The target is a bacterial free methionine-R-sulfoxide reductase.

Target sequence: MDATSRSASSRPYADIAARLTTSGDRASRMQAVVDALWDALHDKGVSWVGFYLHEGADELTLGPRRDKPACSPIGLHGACGKAFLSRQPLVVRDVAELGANYIACDPRDRSEVVIPVFDERGRCWGVLDVDSHEVGAFDERDVQGLRAVLAAAGL

Starting nanobody, numbered sequentially along the chain: EVQLVESGGGVVQPGGSLRLSCAASGFTISDYTSYWYRQAAGIERELIASIDSDGLTLYVDSVKGRFTISRDNSENTMYLQMNSLRAEDTGLYYCATLLGENFIFHEVWGQGTLVTVSS

The two are predicted to dock like this:
């Protein structure tokens, strides 16, 4: 067993947020977020981090990510789509529970947390997606931590 | 105990209209995000419309302008009004609701109701 079974409290979201600023355009701030999250979390149960963007179609398009590419575009039926459509964070304890709604870009992924992101008018333009190879790697503390990281980058 | 039941499917000619119902029991449907999906034979299930707890709707391009999702809180029921139906709309239509708390969600699904568009 690894540190992720202990809780999200092992992940240093406050330190990650302290590295970020609201400077720059949205694309550069997204890149800064994924770089900071990856650098801090890839050895703490996180297997991938990236943004998916809604650019006016019935799909999401891959944005900045670490450490590897992923499927793009993806439909709205998966976890990222559901978080986007519901405008609420979504914690997926076990991707096997999604069945046909799971979009399997990396077959080793077992859990994820997805955070919708909004502009200043309150419109959702995308999501931040964080994956793990372990079942149950995320909970509401990760949601709060990831929200704090996004807020530090003005997202 | 938590349940969704679809009804209203049937056979209709191209250009016709049909209204699907999704009755919820065991929870208040307007508190959650709900979806309509459809599945044509040999094809994976596709999302076609959603309505969130604030009433904000989204439609995929293939149904936009022809289908309308709505709900009636007094009947605890979600609807899909389908107008200008086409042969490619033929399929099994499911409703689903995303339930959960503390950001951990799961889906409740109905059994599906068949829509056949044929001349």
């Amino acid at each position: 067993m690894d540190a992720t079974s202990r809780s999200a409290s092992s992940r240093p979201y406050a330190d990650i947020a302290a590295r970020l600023t609201t400077s720059g355009d949205r694309a550069s701030r997204m890149q800064a977020v994924v770089d900071a999250l990856w650098d801090a979390l890839h050895d703490k149960g996180v297997s991938w981090v990236g943004f998916y963007l809604h650019e006016g179609a019935d799909e999401l398009t891959l944005g900045p990510r670490r450490d590897k590419p992923a499927c793009s575009p993806i439909g709205l039926h998966g976890a990222c789509g559901k978080a986007f459509l519901s405008r609420q964070p979504l914690v997926v304890r076990d991707v096997a529970e999604l069945g046909a709604n799971y979009i399997a870009c990396d077959p080793r992924d077992r859990s994820e947390v997805v955070i919708p992101v909004f502009d200043e008018r309150g419109r959702c333009w995308g999501v931040l997606d964080v994956d793990s190879h372990e079942v149950g790697a995320f909970d509401e503390r990760d949601v709060q931590g990831l929200r704090a990281v996004l807020a530090a980058a003005g997202l | 105990e938590v349940q969704l039941v679809e009804s209203g499917g049937g056979v209709v000619q191209p250009g016709g209209s049909l209204r699907l119902s999704c009755a919820a029991s065991g929870f208040t449907i307007s508190d959650y995000t709900s979806y309509w999906y459809r599945q044509a034979a040999g094809i994976e299930r596709e999302l076609i419309a959603s309505i969130d707890s604030d009433g904000l709707t989204l439609y995929v391009d293939s149904v936009k302008g022809r289908f309308t999702i709505s709900r009636d809180n007094s009947e605890n029921t979600m609807y899909l009004q389908m107008n200008s139906l086409r042969a490619e709309d033929t399929g099994l239509y499911y409703c689903a609701t995303l339930l959960g708390e503390n950001f951990i969600f799961h889906e409740v699904w109905g059994q599906g109701t068949l829509v056949t568009v044929s001349s």

All structures and binding outcomes here are predicted rather than measured.

The first design makes the change T33L in the binder's CDR1, where threonine rests against target S86. It ranks higher than the start and becomes the incumbent, the design on which further changes are made. Leucine keeps S86 and also reaches target L85, so added hydrophobic contact probably explains the gain. Elsewhere, binder F103 picks up packing with target V91, while binder Y35 leaves L85 and binder Y37 loses its hydrogen bond to target K82.

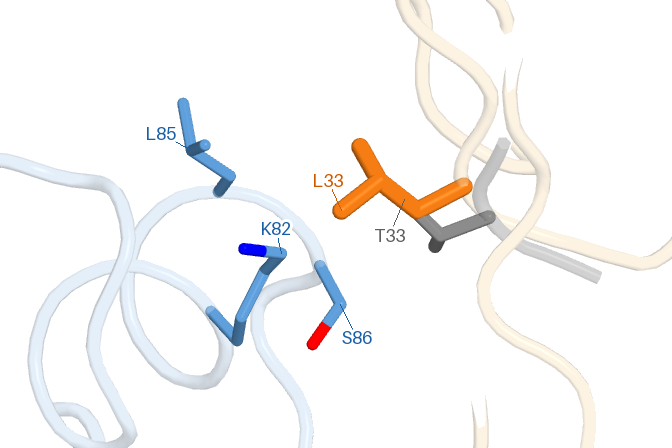
T33L, with the old side chain in gray, the new one in orange, and target K82, L85 and S86 in blue. These views use one predicted model apiece and draw its polar contacts as dashes; the discussion ignores those that don't recur across predictions.

F103V alters a CDR3 phenylalanine that lies against target P89, V91, E140 and V143 and forms a backbone hydrogen bond with V91. The change is predicted to diminish binding. Valine preserves the backbone bond and most of the packing but no longer reaches E140, suggesting that it is too small for this surface.

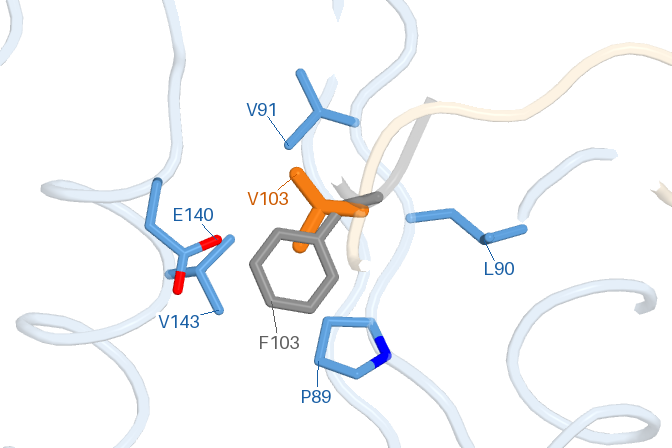
F103V beside target P89, V91, E140 and V143.

Also in CDR3, E107Q replaces a glutamate that makes a salt bridge with target K82 and a hydrogen bond to target N101. This design ranks far lower, and no reliable binding pose emerges. Glutamine is similar in size but neutral, so the negative charge facing K82 appears to be what matters.

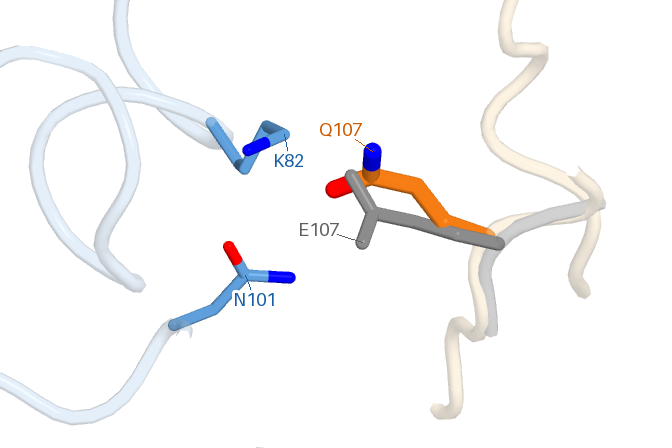
E107Q overlaid on the incumbent's pose, near target K82 and N101.

The next design pairs L33F with N102H. Binder L33 contacts target L85 and S86, while N102, in CDR3, has no steady partner. The pair ranks lower. F33 touches the same residues as leucine, and H102 packs against and hydrogen-bonds to target E140. The framework gains some contacts, but binder D54 loses a salt bridge to target R87, and binder F103 loses its packing with V91. These losses may outweigh the gains, though neither change can be blamed alone.

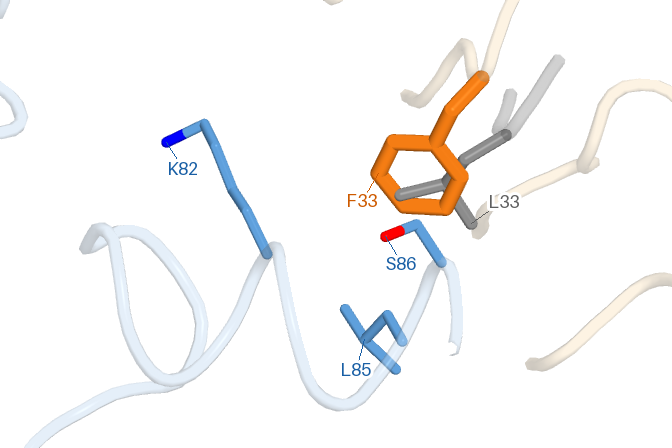
L33F beside target K82, L85 and S86.

F103E puts an acid in place of the binder ring that covers target P89, V91, E140 and V143. Predicted binding diminishes sharply, and the nanobody cannot be placed with confidence. A carboxylate is probably unwelcome among these largely nonpolar neighbors, and E140 may repel it.

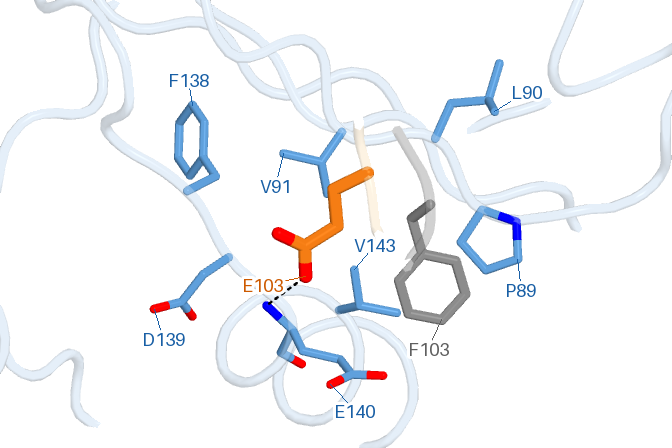
F103E with target P89, V91, D139, E140 and V143.

D52F and E107T together replace two binder acids: D52 in CDR2, which pairs with target R87, and E107, which engages target K82 and N101. The design ranks far below the incumbent and has no dependable pose. Neither new side chain can form a salt bridge. Given the E107Q result, losing E107 could be enough, leaving the cost of D52F unknown.

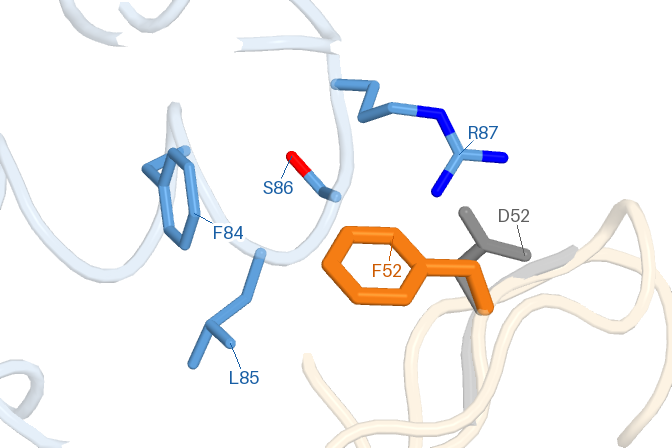
D52F overlaid on the incumbent's pose, near target F84, L85, S86 and R87.

L98F enlarges a CDR3 leucine that leans on target K82. The result ranks lower. The ring retains K82 and adds target S86 and L90, and binder F105 now meets K82 too, but binder L58 loses target L85. The extra bulk may shift the nanobody at the expense of packing elsewhere.

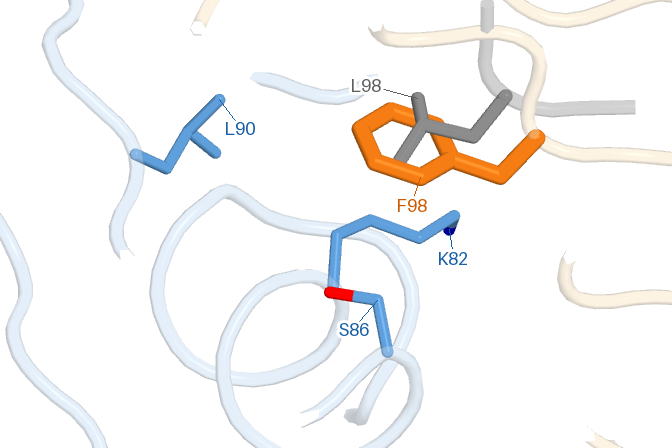
Binder L98F beside target K82, S86 and L90.

Another design combines L33R, at the binder's contact with target L85 and S86, and F103H, at its contact with P89, V91, E140 and V143. It is predicted to diminish binding greatly, and no convincing complex forms in the model. Both changes put polar groups where hydrophobic side chains sat, a plausible cause, but their effects cannot be separated.

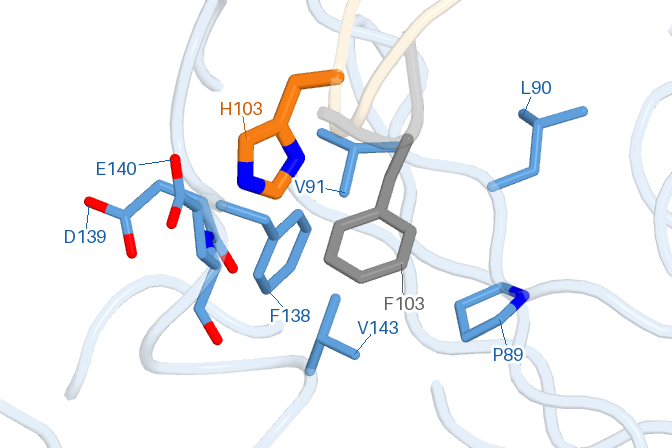
F103H overlaid on the incumbent's pose, among target P89, V91, E140 and V143.

L33E and F103Y alter the same binder residues, the leucine against target L85 and S86 and the phenylalanine against the patch around P89 and V143. This design ranks far lower, with its position on the target unresolved. The charge at 33, the hydroxyl at 103, or both may be responsible, so tyrosine alone remains untested.

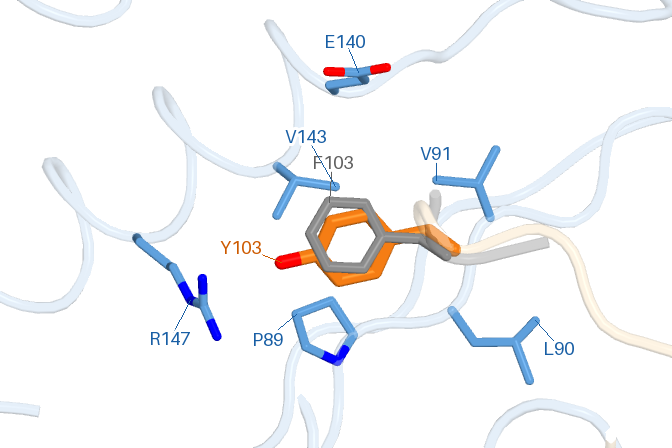
F103Y overlaid on the incumbent's pose, near target P89, V91, E140, V143 and R147.

G100I and F105Y both fall in CDR3, where G100 makes no lasting contact and F105 touches target L90. Together they are predicted to boost binding greatly, and this design, which retains T33L, becomes the incumbent. I100 settles against target Q88 and L90, Y105 contacts target A79, L90 and L98, and binder F103 also gains L90. Fuller burial of that hydrophobic strand residue is a likely reason, although this comparison cannot divide the credit.

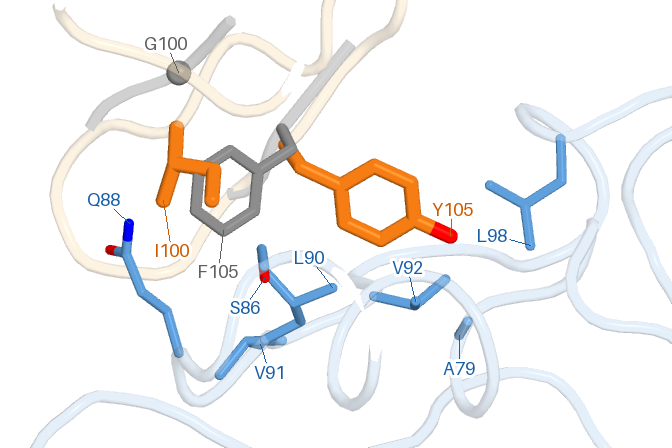
G100I and F105Y with target A79, Q88, L90 and L98.

F103G and I104T change adjacent binder residues. F103 now spans target P89, L90, V91, E140 and V143, and I104 lies against V91. The design ranks far lower. Glycine keeps only the backbone hydrogen bond to V91, and threonine just grazes that residue. The backbone bond seems insufficient without side-chain packing around it.

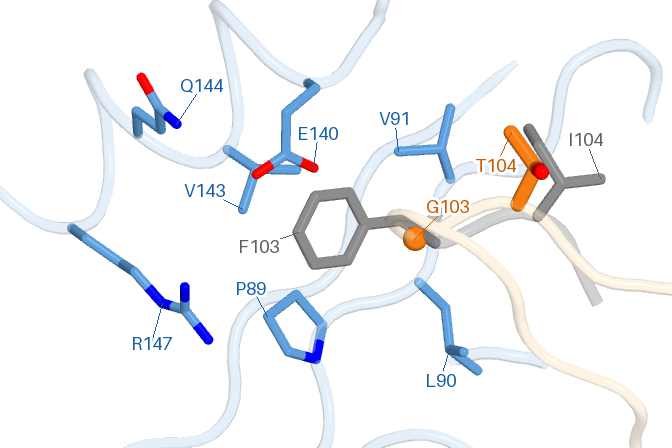
F103G and I104T beside target P89, L90, V91, E140 and V143.

L98I exchanges the binder leucine that touches target K82 for its isomer. Predicted binding is much diminished. Isoleucine still touches K82, but binder F103 loses target L90. Binder L58 gains target L76, and binder D61 approaches target D58, forming a backbone hydrogen bond while bringing like charges together. These shifts do not clearly explain so large a drop. Taken with L98F, the result suggests that leucine's particular shape helps position CDR3.

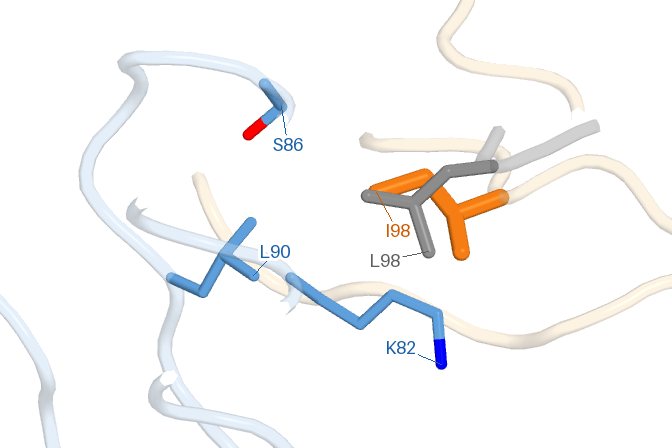
Binder L98I beside target K82, S86 and L90.

I104V shortens the binder side chain against target V91, and the accompanying Y105F removes the hydroxyl from the ring contacting target A79, L90 and L98. The design ranks higher and takes over as the incumbent. V104 has only a glancing contact with V91, while F105 gives up A79, keeps L90 and L98, and adds target K82 and V92. Phenylalanine may fit this mostly nonpolar site better, though the valine could also contribute. The earlier gain evidently does not require tyrosine, which points toward I100.

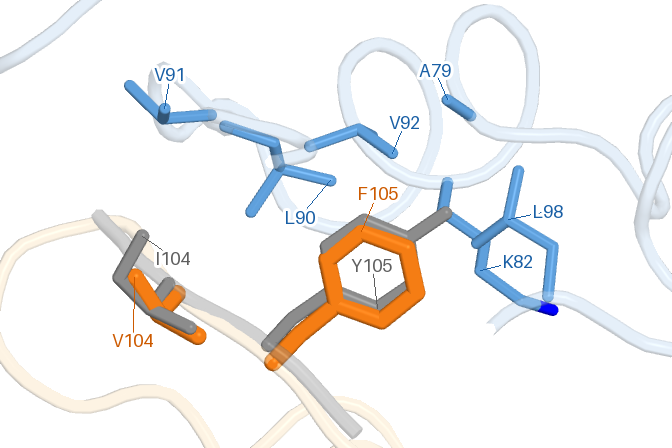
I104V and Y105F with target A79, K82, L90, V91, V92 and L98.

L58E and F103A are made together. L58, in CDR2, sits against target F84 and L85, and binder F103 covers P89, L90, V91, E140 and V143. The combination ranks lower. E58 retains only L85, and alanine keeps the backbone bond and the contacts from P89 to V91 but falls short of E140 and V143. Binder Y35 and F105 also lose their contacts with target K82. Reduced hydrophobic coverage at either changed site could account for the decline.

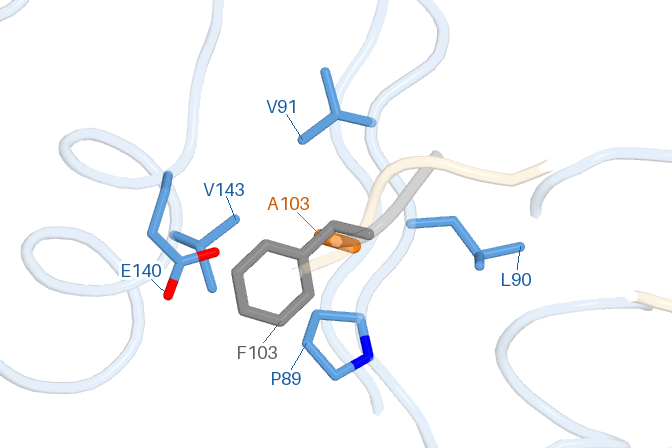
F103A beside target P89, L90, V91, E140 and V143.

F103G with E107I replaces both the binder ring spanning target P89 to V91, E140 and V143 and the glutamate engaging K82 and N101. The pair is predicted to diminish binding severely, leaving no trustworthy pose. Removing the ring's packing and the salt bridge at once is the likely cause, consistent with the single changes at these positions.

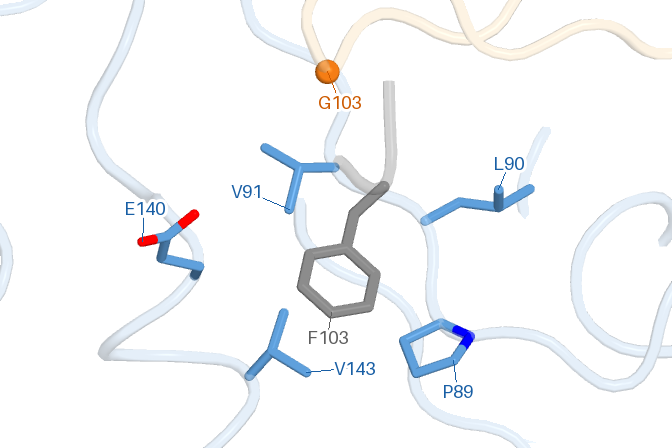
F103G overlaid on the incumbent's pose, near target P89, L90, V91, E140 and V143.

The best design overall is the incumbent carrying T33L, G100I and I104V, with position 105 back at its starting phenylalanine. It ranks far higher than the start, and its interface is predicted with confidence.

Its sequence: EVQLVESGGGVVQPGGSLRLSCAASGFTISDYLSYWYRQAAGIERELIASIDSDGLTLYVDSVKGRFTISRDNSENTMYLQMNSLRAEDTGLYYCATLLIENFVFHEVWGQGTLVTVSS

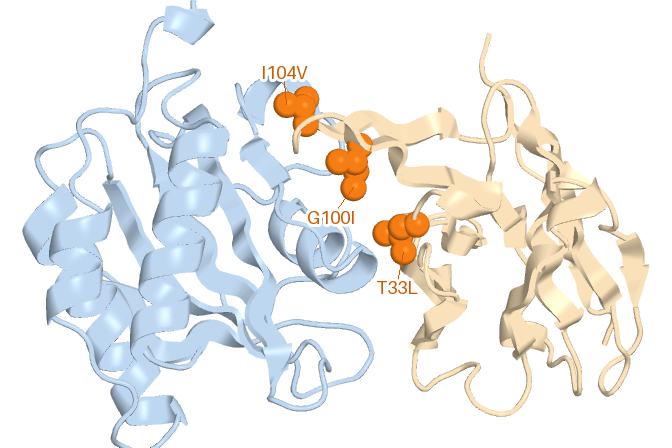
The whole final complex, with the target in pale blue, the binder in pale orange, and side chains that differ from the start as orange spheres.

Against this target, the predictions favor a hydrophobic CDR3 laid over the strand from L90 to V92. Binder F103 anchors it, combining a backbone hydrogen bond to target V91 with a ring that reaches E140 and V143. Binder I100 and F105 add cover around target L90, and valine suffices at 104. Target K82 calls for a negative charge at binder position 107 and for leucine at 98, with a further hydrogen bond from binder Y35. Along the target stretch from F84 to R87, the favored design places leucines at binder positions 33, 56 and 58 and pairs D52 with R87.

The predictions argue against neutralizing binder E107, shrinking or charging F103, and substituting phenylalanine or isoleucine at 98. Designs with a charge at 33 or 58, or without the acid at 52, also rank lower, although each of those changes appears only alongside another.